Side-chain changes in a nanobody designed against acyl carrier protein

The target is an acyl carrier protein from Alphaproteobacteria.

Target sequence: MSADNVFQRLSQVISRELGCDISDIHRDTSADDIDGWDSLAHARLILKIEEVFDLRLPGDKLFELDNVGDLVVLVSDAQG

Starting nanobody, numbered sequentially along the chain: EVQLQASGGGFVQPGGSLRLSCAASGYTLDPALIGWFRQAPGKEREFVSAIILYLGTRTYYADSVKGRFTISRDNSKNTVYLQMNSLRAEDTATYYCAPGVRRGGGLYPSDYDYWGQGTQVTVSS

The predicted pose of the binder on its target:
């Protein structure tokens, strides 16, 4: 799956789980930019991402995410 | 904002065991993603283990600690534990715990002010 396709799928997951407008989600979007992206929502997103993409994210990288673009890279790398 | 404090470190001989605790300071703790990290003198901080507490328990371990360390939660005390067995000299470090997301910043736990002082684990004969 291309990085652009991963971004679009991630944006859909984030929009659905947080109830935010998909047009507000960009690669430089951070948790501070989205209302409701707290610790619980973040954990919910991680679990949903692993489900939607049928993969397991590396635990060390979960604490190295500054923005959605970092998530795109992480998911793309995990897909192989 | 959740601030986490690590405790329970000490001196232990190789092959021994220690259990570290991670608890919120001044708040009722409910972070859904908690990670353990360690840093030896002159080295960069490295990932040890993490736990997701939402809808059940999902755990993550660095390869170097798999099978020896176990991360868990005591629901009655709202505390996350790191059980360290079969300890080796290379496990000697200051151990820290941190939440996965925190208010007012990025998702990467690079600022020591958010991590507290840590707890020292020393493994030596």
């Amino acid at each position: 799956m291309s990085a652009d396709n991963v971004f679009q799928r991630l944006s859909q997951v984030i929009s659905r789980e947080l109830g935010c407008d998909i047009s507000d989600i960009h690669r430089d979007t951070s948790a501070d930019d989205i209302d409701g992206w707290d610790s619980l929502a973040h954990a919910r997103l991680i679990l949903k991402i692993e489900e939607v993409f049928d993969l397991r994210l590396p635990g060390d990288k979960l604490f190295e995410l500054d923005n959605v673009g970092d998530l795109v890279v992480l998911v793309s790398d995990a897909q192989g | 904002e959740v601030q986490l404090q690590a405790s329970g470190g000490g001196f232990v001989q190789p092959g021994g065991s220690l259990r570290l605790s991670c608890a919120a300071s001044g708040y009722t703790l409910d972070p859904a993603l908690i990670g353990w990290f360690r840093q030896a003198p002159g080295k960069e901080r490295e990932f040890v283990s993490a736990i997701i507490l939402y809808l059940g328990t999902r755990t993550y371990y660095a390869d170097s600690v798999k099978g020896r360390f176990t991360i868990s939660r005591d629901n009655s005390k709202n505390t996350v534990y790191l059980q360290m067995n079969s300890l080796r000299a290379e496990d000697t470090a200051t151990y820290y715990c941190a939440p996965g997301v925190r208010r007012g910043g990025g998702l990467y736990p690079s600022d020591y002010d958010y991590w507290g002082q840590g707890t020292q684990v020393t493994v030596s004969s």

All complexes described here were modelled, and their binding outcomes are predictions rather than measurements.

The first variant carried Y108R in the nanobody's CDR3, where Tyr108 lay against the target's Phe63 and Glu64. Predicted affinity was essentially unchanged, so the starting design remained the current lead. Arg108 formed a salt bridge with the target's Asp66 instead, which may have roughly repaid the loss of the tyrosine's contacts.

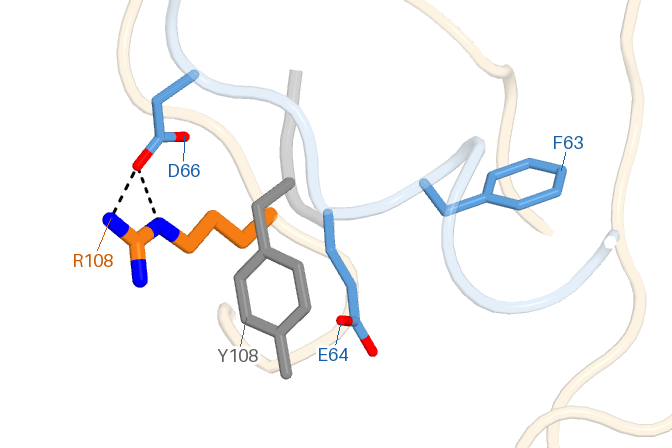
Y108R near the target's Phe63, Glu64 and Asp66, with the old side chain in gray, the new one in orange and target residues in blue. Each close-up shows one of several predicted models, with close polar atoms joined by dashes; the text follows the consensus of the predictions, so the two can differ.

Next came I34V/Y54F/R58L. Ile34 in CDR1 only grazed the target's Phe63. In CDR2, Tyr54 rested on the target's Leu40, Arg44 and Leu47, while Arg58 touched its Leu47 and Arg56 and formed a salt bridge with Glu50. The variant came out far behind in the prediction, with no reliable placement on the target. Leucine cannot form that salt bridge, a plausible cost, though the replacements could not be separated.

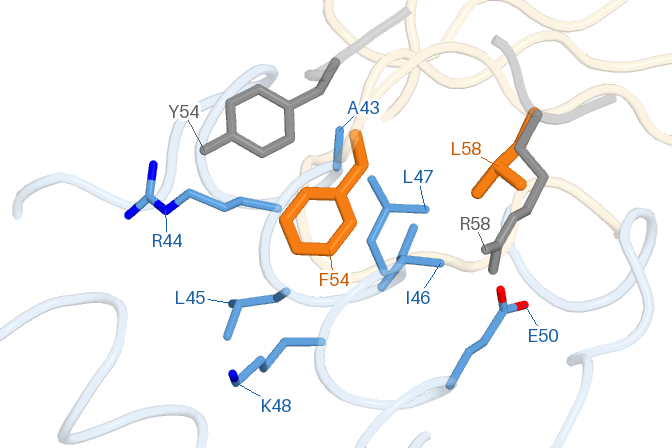
Y54F and R58L superposed on the lead's pose, near the target's Arg44, Leu47 and Glu50.

P99V/L107M/Y108M altered CDR3. Pro99 brushed the target's Phe63, Leu107 brushed His42 and Phe63, and Tyr108 had its contacts with Phe63 and Glu64. Predicted affinity fell sharply, and the model gave no dependable complex. Since Tyr108 had already proved replaceable, a change in loop shape after losing the rigid proline is one possible explanation.

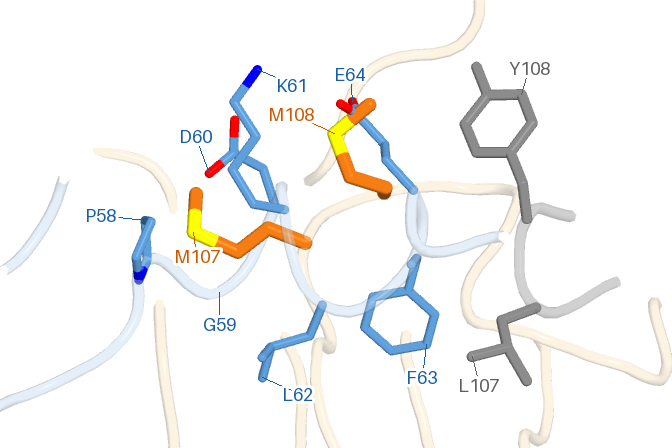
L107M and Y108M superposed on the lead's pose, beside the target's Leu62, Phe63 and Glu64.

Y54N/P99E/V101Y replaced the CDR2 tyrosine lying on the target's Leu40, Arg44 and Leu47, the CDR3 proline near its Phe63, and Val101, which met its His42. This combination was predicted to impair binding severely. No binding arrangement could be trusted, so the cause was unclear, but a buried charge at 99 or crowding at 101 could have contributed.

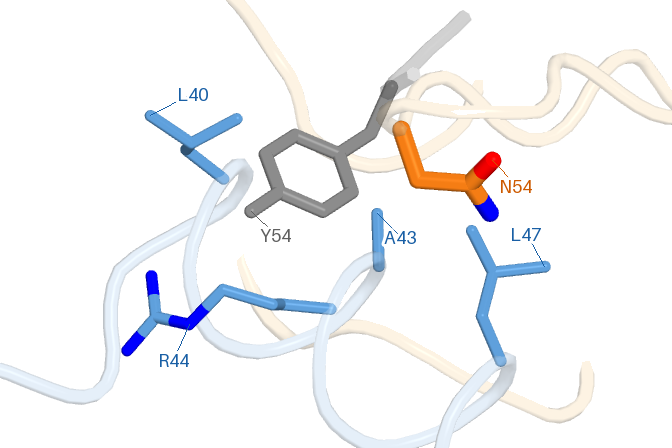
Y54N superposed on the lead's pose, with the target's Leu40, Ala43, Arg44 and Leu47.

In G35F/I52K/Y108G, the old residues were Gly35 of CDR1, marginally touching the target's Phe63, Ile52 of CDR2, seated on its Ile46 and Leu47, and Tyr108 of CDR3. Predicted affinity was far lower, and the nanobody's position became uncertain. Lysine would bring a charge to a hydrophobic patch, and a phenyl ring might not fit where glycine had been.

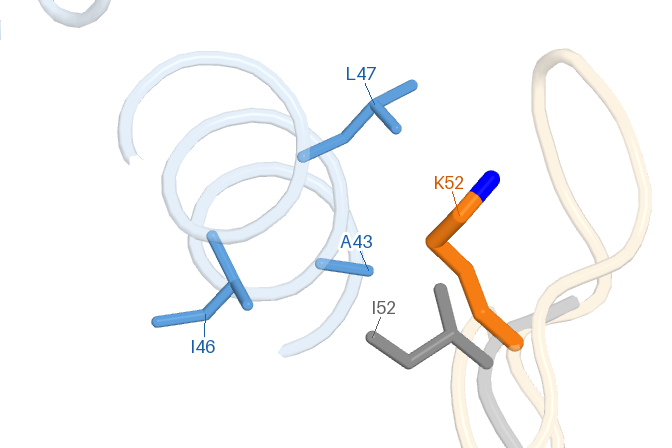
I52K beside the target's Ala43, Ile46 and Leu47.

Y54D/R58L/P99I again changed the nanobody's tyrosine on the target's Leu40, its arginine paired with the target's Glu50, and its proline near the target's Phe63. The prediction put it far behind the current lead, without a credible pose. Each of these positions had figured in an earlier loss, always in combination, so none could be singled out.

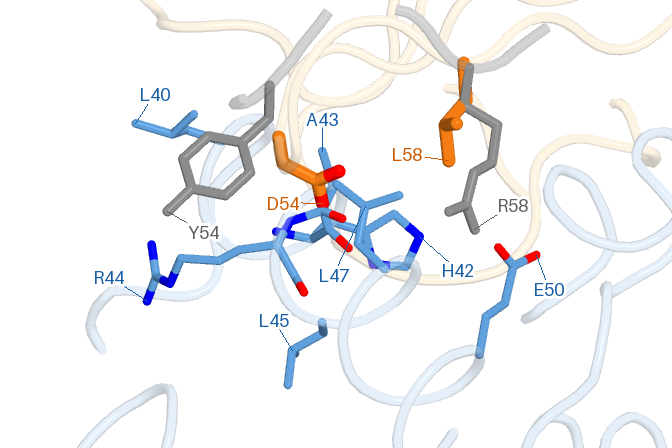
R58L and Y54D superposed on the lead's pose, near the target's Leu40, Arg44, Leu47 and Glu50.

A32P/A50P/R58Y followed. Ala32 in CDR1 touched the target's Leu40 and made a backbone hydrogen bond to Ser39. In CDR2, Ala50 touched the target's Phe63 and Arg58 paired with Glu50. Predicted affinity decreased greatly, and no settled complex emerged. The salt bridge was again impossible, and proline at 50 may also have distorted a strand of the nanobody.

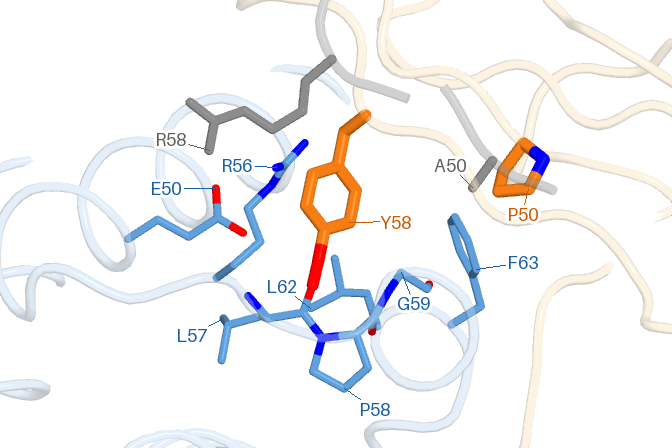
R58Y and A50P near the target's Glu50, Arg56, Leu62 and Phe63.

I52T was a single replacement of the CDR2 isoleucine that covered the target's Ile46 and Leu47. It was predicted to impair binding, and the docking became unreliable. Threonine keeps isoleucine's branching but is smaller and polar, which suggests that this patch needs a well-fitted hydrophobic partner.

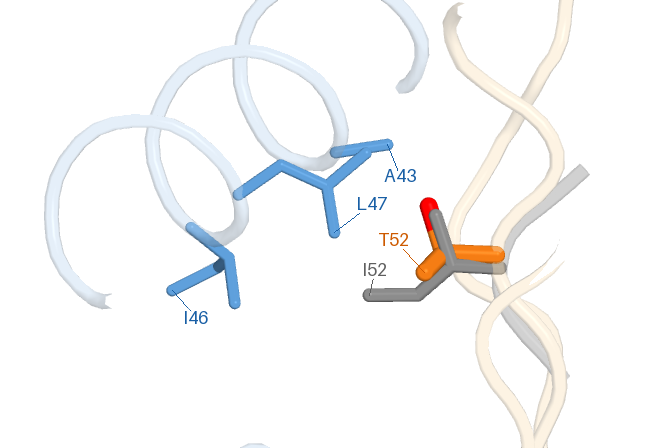
I52T with the target's Ala43, Ile46 and Leu47.

G35A/R103S/L107Q involved residues with little direct contact. Gly35 in CDR1 skimmed the target's Phe63, Arg103 in CDR3 had no consistent partner, and Leu107 lightly touched the target's His42 and Phe63. Predicted affinity was much lower, with no trustworthy pose. The contacts did not explain so large a loss.

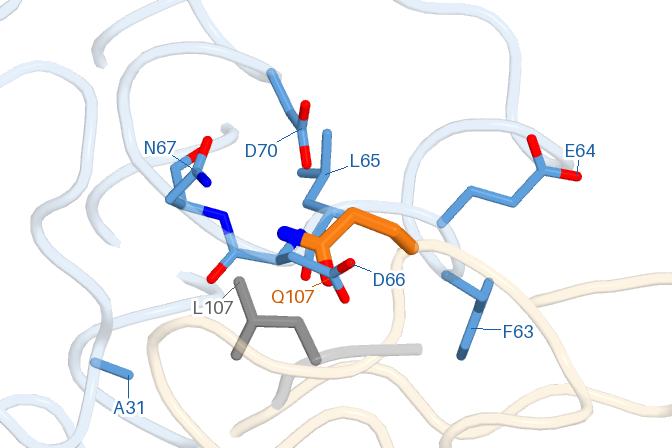
L107Q superposed on the lead's pose, near the target's Phe63, Leu65 and Asp66.

L33D/I52M/T59K changed Leu33 of CDR1, which leaned on the target's Phe63, along with two CDR2 residues: Ile52, on the target's Ile46 and Leu47, and Thr59, whose backbone hydrogen-bonded to its Arg56. This variant trailed badly in the prediction and could not be placed with confidence. Aspartate is an unlikely partner for an aromatic ring, and lysine may have been repelled by the target's Arg56.

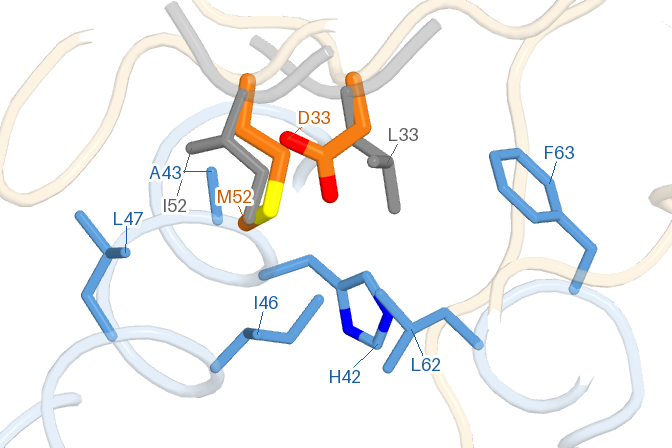
I52M and L33D superposed on the lead's pose, near the target's Ile46, Leu47 and Phe63.

L33I/R102V/G105A also changed the CDR1 leucine on the target's Phe63. In CDR3, Arg102 had faint contact with the target's Asp32, and the backbone of Gly105 hydrogen-bonded to that aspartate. Predicted affinity increased, and the variant became the current lead. Ile33 now touched the target's Ala43, Val102 nestled among its Ala31, Trp37, Asp38 and His42, and Ala105 met its Trp37 and Asn67. The backbones of the nanobody's Gly104, Ala105 and Leu107 hydrogen-bonded to those of the target's Ala31, Leu65 and Leu62, respectively, although the nanobody's Ala50 left Phe63. Compact nonpolar side chains probably let CDR3 settle closer, but the credit belongs to the set.

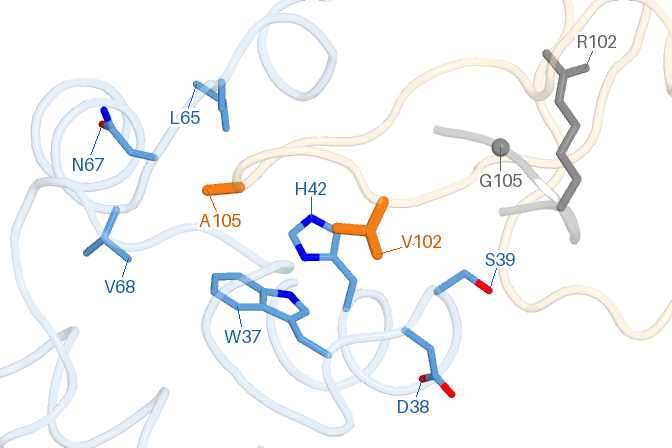
G105A and R102V near the target's Trp37, His42, Leu65 and Asn67, with the earlier binder superposed on the variant's pose.

R58W, made on this new lead, changed only the CDR2 arginine that touched the target's Leu47 and Arg56 and paired with Glu50. It was predicted to impair binding drastically, leaving no dependable pose. Here the position was tested alone. Tryptophan's bulk may have mattered, but the missing positive charge was shared with the earlier leucine and tyrosine variants, pointing to the salt bridge.

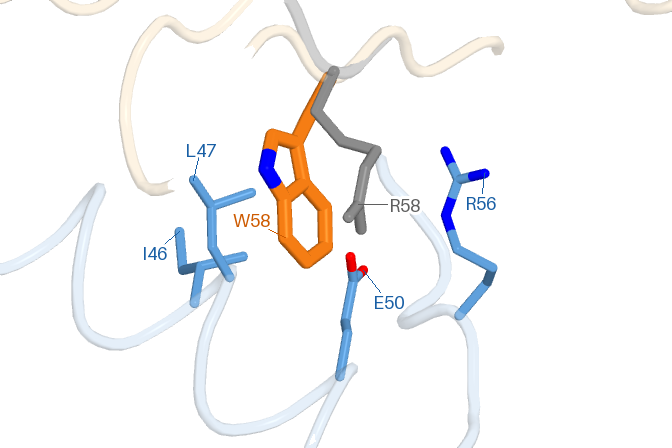
R58W superposed on the lead's pose, with the target's Ile46, Leu47, Glu50 and Arg56.

G104L added a side chain to the CDR3 glycine whose backbone bonded to the target's Ala31. Predicted affinity stayed about level, and the replacement was not kept. Leu104 reached the target's Trp37, His42, Leu65, Asp66 and Asn67, and its backbone bond switched to Leu65. Meanwhile the nanobody's Val102 lost the target's Ala31 and Trp37, and its Ala50 and Tyr60 took over from Phe37 against the target's Phe63. The interface seems to have traded contacts evenly.

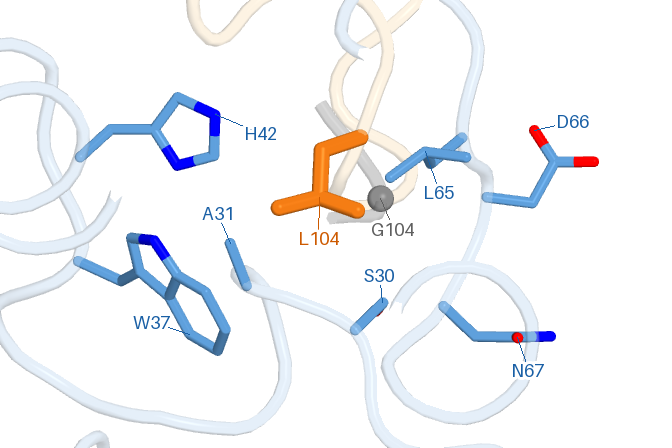
G104L among the target's Ala31, Trp37, His42 and Leu65.

Y108R was then tried on the current lead, where this CDR3 tyrosine only skirted the target's Phe63, Leu65 and Asp66. It came out even in the prediction, and tyrosine stayed. Arg108 again formed a salt bridge with the target's Asp66. An exposed charge pair may gain little because both partners are already well served by water.

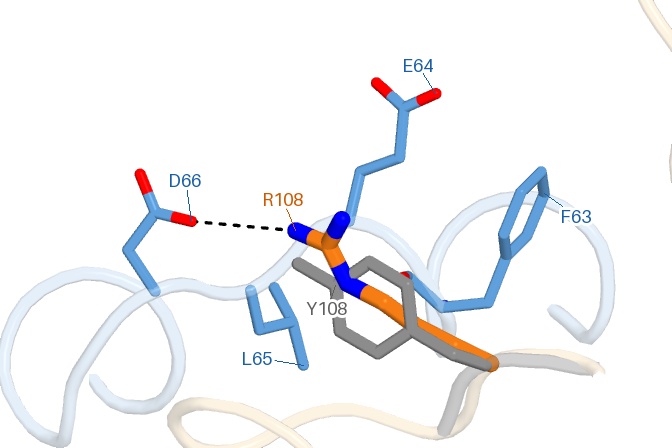
Y108R beside the target's Phe63, Glu64, Leu65 and Asp66.

Y54R replaced the CDR2 tyrosine, which by then touched the target's Leu40 and Arg44. Predicted affinity hardly moved, so the lead was retained. Arg54 kept the Leu40 contact, the nanobody's Leu55 moved onto the target's Leu40, Ala43 and Arg44, and its Ile52 lost the target's Ile46. The loop apparently could adjust to do without an aromatic ring here.

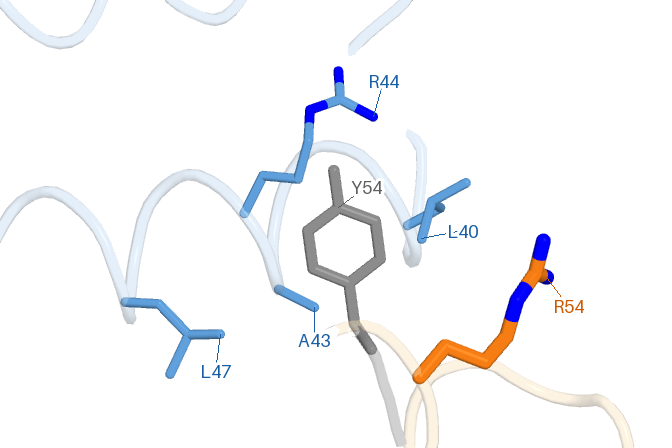
Y54R with the target's Leu40, Ala43, Arg44 and Leu47.

G100L changed a CDR3 glycine that had only fleeting contact with the target's Ser39. Predicted affinity was far higher, and this variant took over as the current lead. Leu100 pressed against the target's Phe63. The nanobody's Leu107 gained contact with the target's Leu62, its Tyr54 regained the target's Leu47, and the backbone of its framework Asp63 hydrogen-bonded to the target's Asp60. Leucine probably filled space beside the aromatic ring and may have steadied the loop.

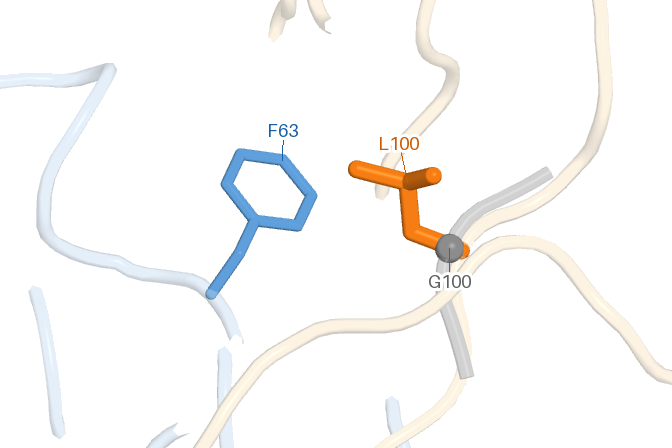
G100L beside the target's Phe63.

A32P/Y54V/L55G came next. Ala32 in CDR1 touched the target's Leu40. In CDR2, Tyr54 lay across the target's Leu40, Arg44 and Leu47, and Leu55 had no regular partner. The set was predicted to improve binding and became the current lead. Pro32 met the target's Ser39 and Leu40, Val54 kept only Leu40, Gly55 stayed free, and the nanobody's Ile52 gained the target's Ala43. Smaller CDR2 residues may have allowed a closer approach, though no replacement was isolated. A32P had also appeared in a heavy predicted loss, a reminder that a combination says little about each member.

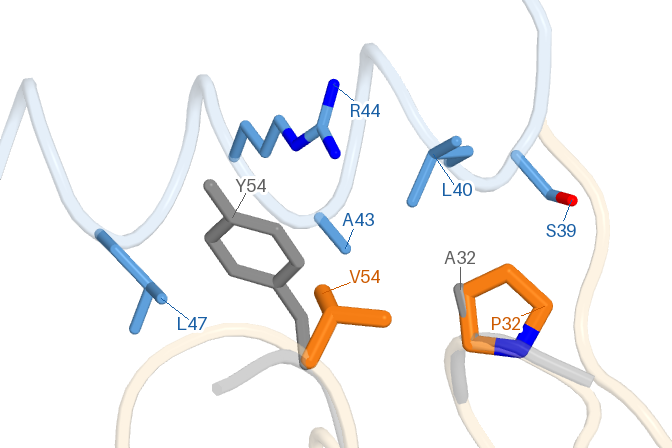
Y54V and A32P near the target's Ser39, Leu40, Arg44 and Leu47.

L100H/G106N/L107R altered CDR3. Leu100 lay on the target's Phe63, and Gly106 made a backbone hydrogen bond with its Leu65. Leu107 sat among the target's His42, Ile46, Leu62 and Phe63, with a backbone bond to Leu62. The variant came out behind in the prediction. His100 turned toward the target's Ser39 and His42, and Asn106 kept its backbone bond, but Arg107 made only glancing contacts. The nanobody's Val102 also lost the target's Ala31 and Trp37, and Gly104 lost its bond to Ala31. Polar residues in place of both leucines likely loosened the loop from its hydrophobic seat.

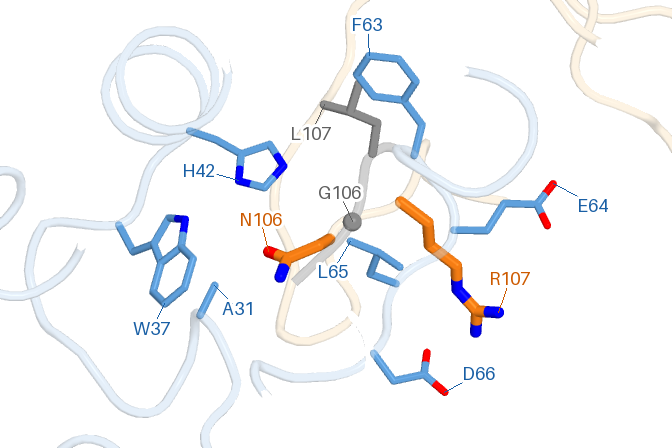
L107R and G106N near the target's His42, Phe63, Leu65 and Asp66.

P32K/R58F/L107M replaced the CDR1 proline on the target's Ser39 and Leu40, the CDR2 arginine paired with its Glu50, and the CDR3 leucine among its His42, Ile46, Leu62 and Phe63. Predicted affinity dropped steeply. Lys32 found no stable partner, and Phe58 touched the target's Leu47 without any salt bridge. Met107 kept His42, Phe63 and the backbone bond but gave up its side-chain fit with Ile46 and Leu62. The nanobody's Ile52 also slipped off the target's Ala43 and Ile46. The loss fitted the pattern at position 58, although each replacement may have contributed.

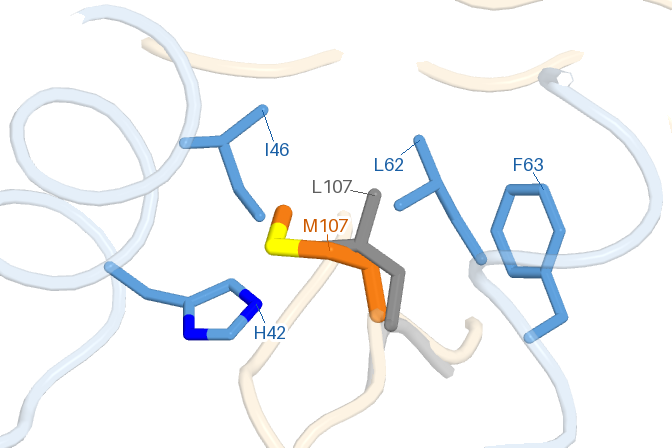
L107M with the target's His42, Ile46, Leu62 and Phe63.

The best design overall was therefore the A32P/Y54V/L55G variant, which also carried L33I/R102V/G105A and G100L. It came out far ahead of the start in the prediction, with a confidently modelled interface.

Its sequence: EVQLQASGGGFVQPGGSLRLSCAASGYTLDPPIIGWFRQAPGKEREFVSAIILVGGTRTYYADSVKGRFTISRDNSKNTVYLQMNSLRAEDTATYYCAPLVVRGAGLYPSDYDYWGQGTQVTVSS

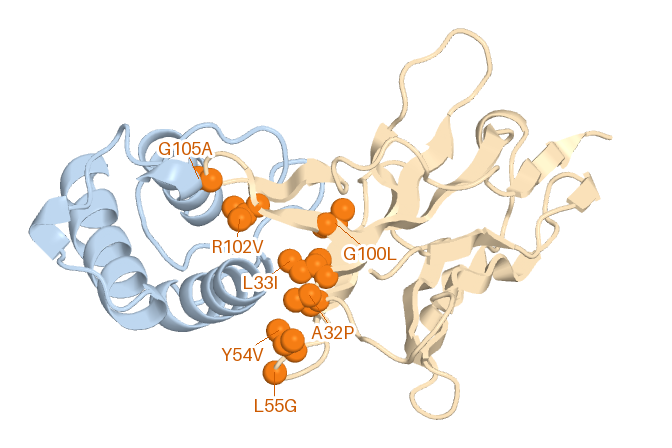
The whole final complex, with the target in pale blue, the nanobody in pale orange and side chains that differ from the start as orange spheres.

The predictions favor a binder that surrounds the target's Phe63 with hydrophobic side chains, here the framework's Phe37 and Phe47 and CDR3's Leu100 and Leu107. Leu100 gave the clearest gain from a single replacement. They also favor isoleucine at 52 against the target's Ala43, Ile46 and Leu47, and arginine at 58 for its Glu50, to which the framework's Tyr60 adds a hydrogen bond. On evidence from combined replacements, compact nonpolar residues suit positions 102 and 105 beside the target's Trp37, where CDR3 can bond to the backbone of the target's Ala31, Leu62 and Leu65. The same holds for positions 32, 33 and 54 near the target's Leu40 and Ala43.

The predictions argue against an uncharged residue at 58, a polar one at 52 and, less directly, polar residues at 100 and 107. The nanobody's Gly35 and Pro99 were changed only in combinations that fared badly, so they merit caution. A salt bridge from 108, arginine at 54 and leucine at 104 brought no predicted gain.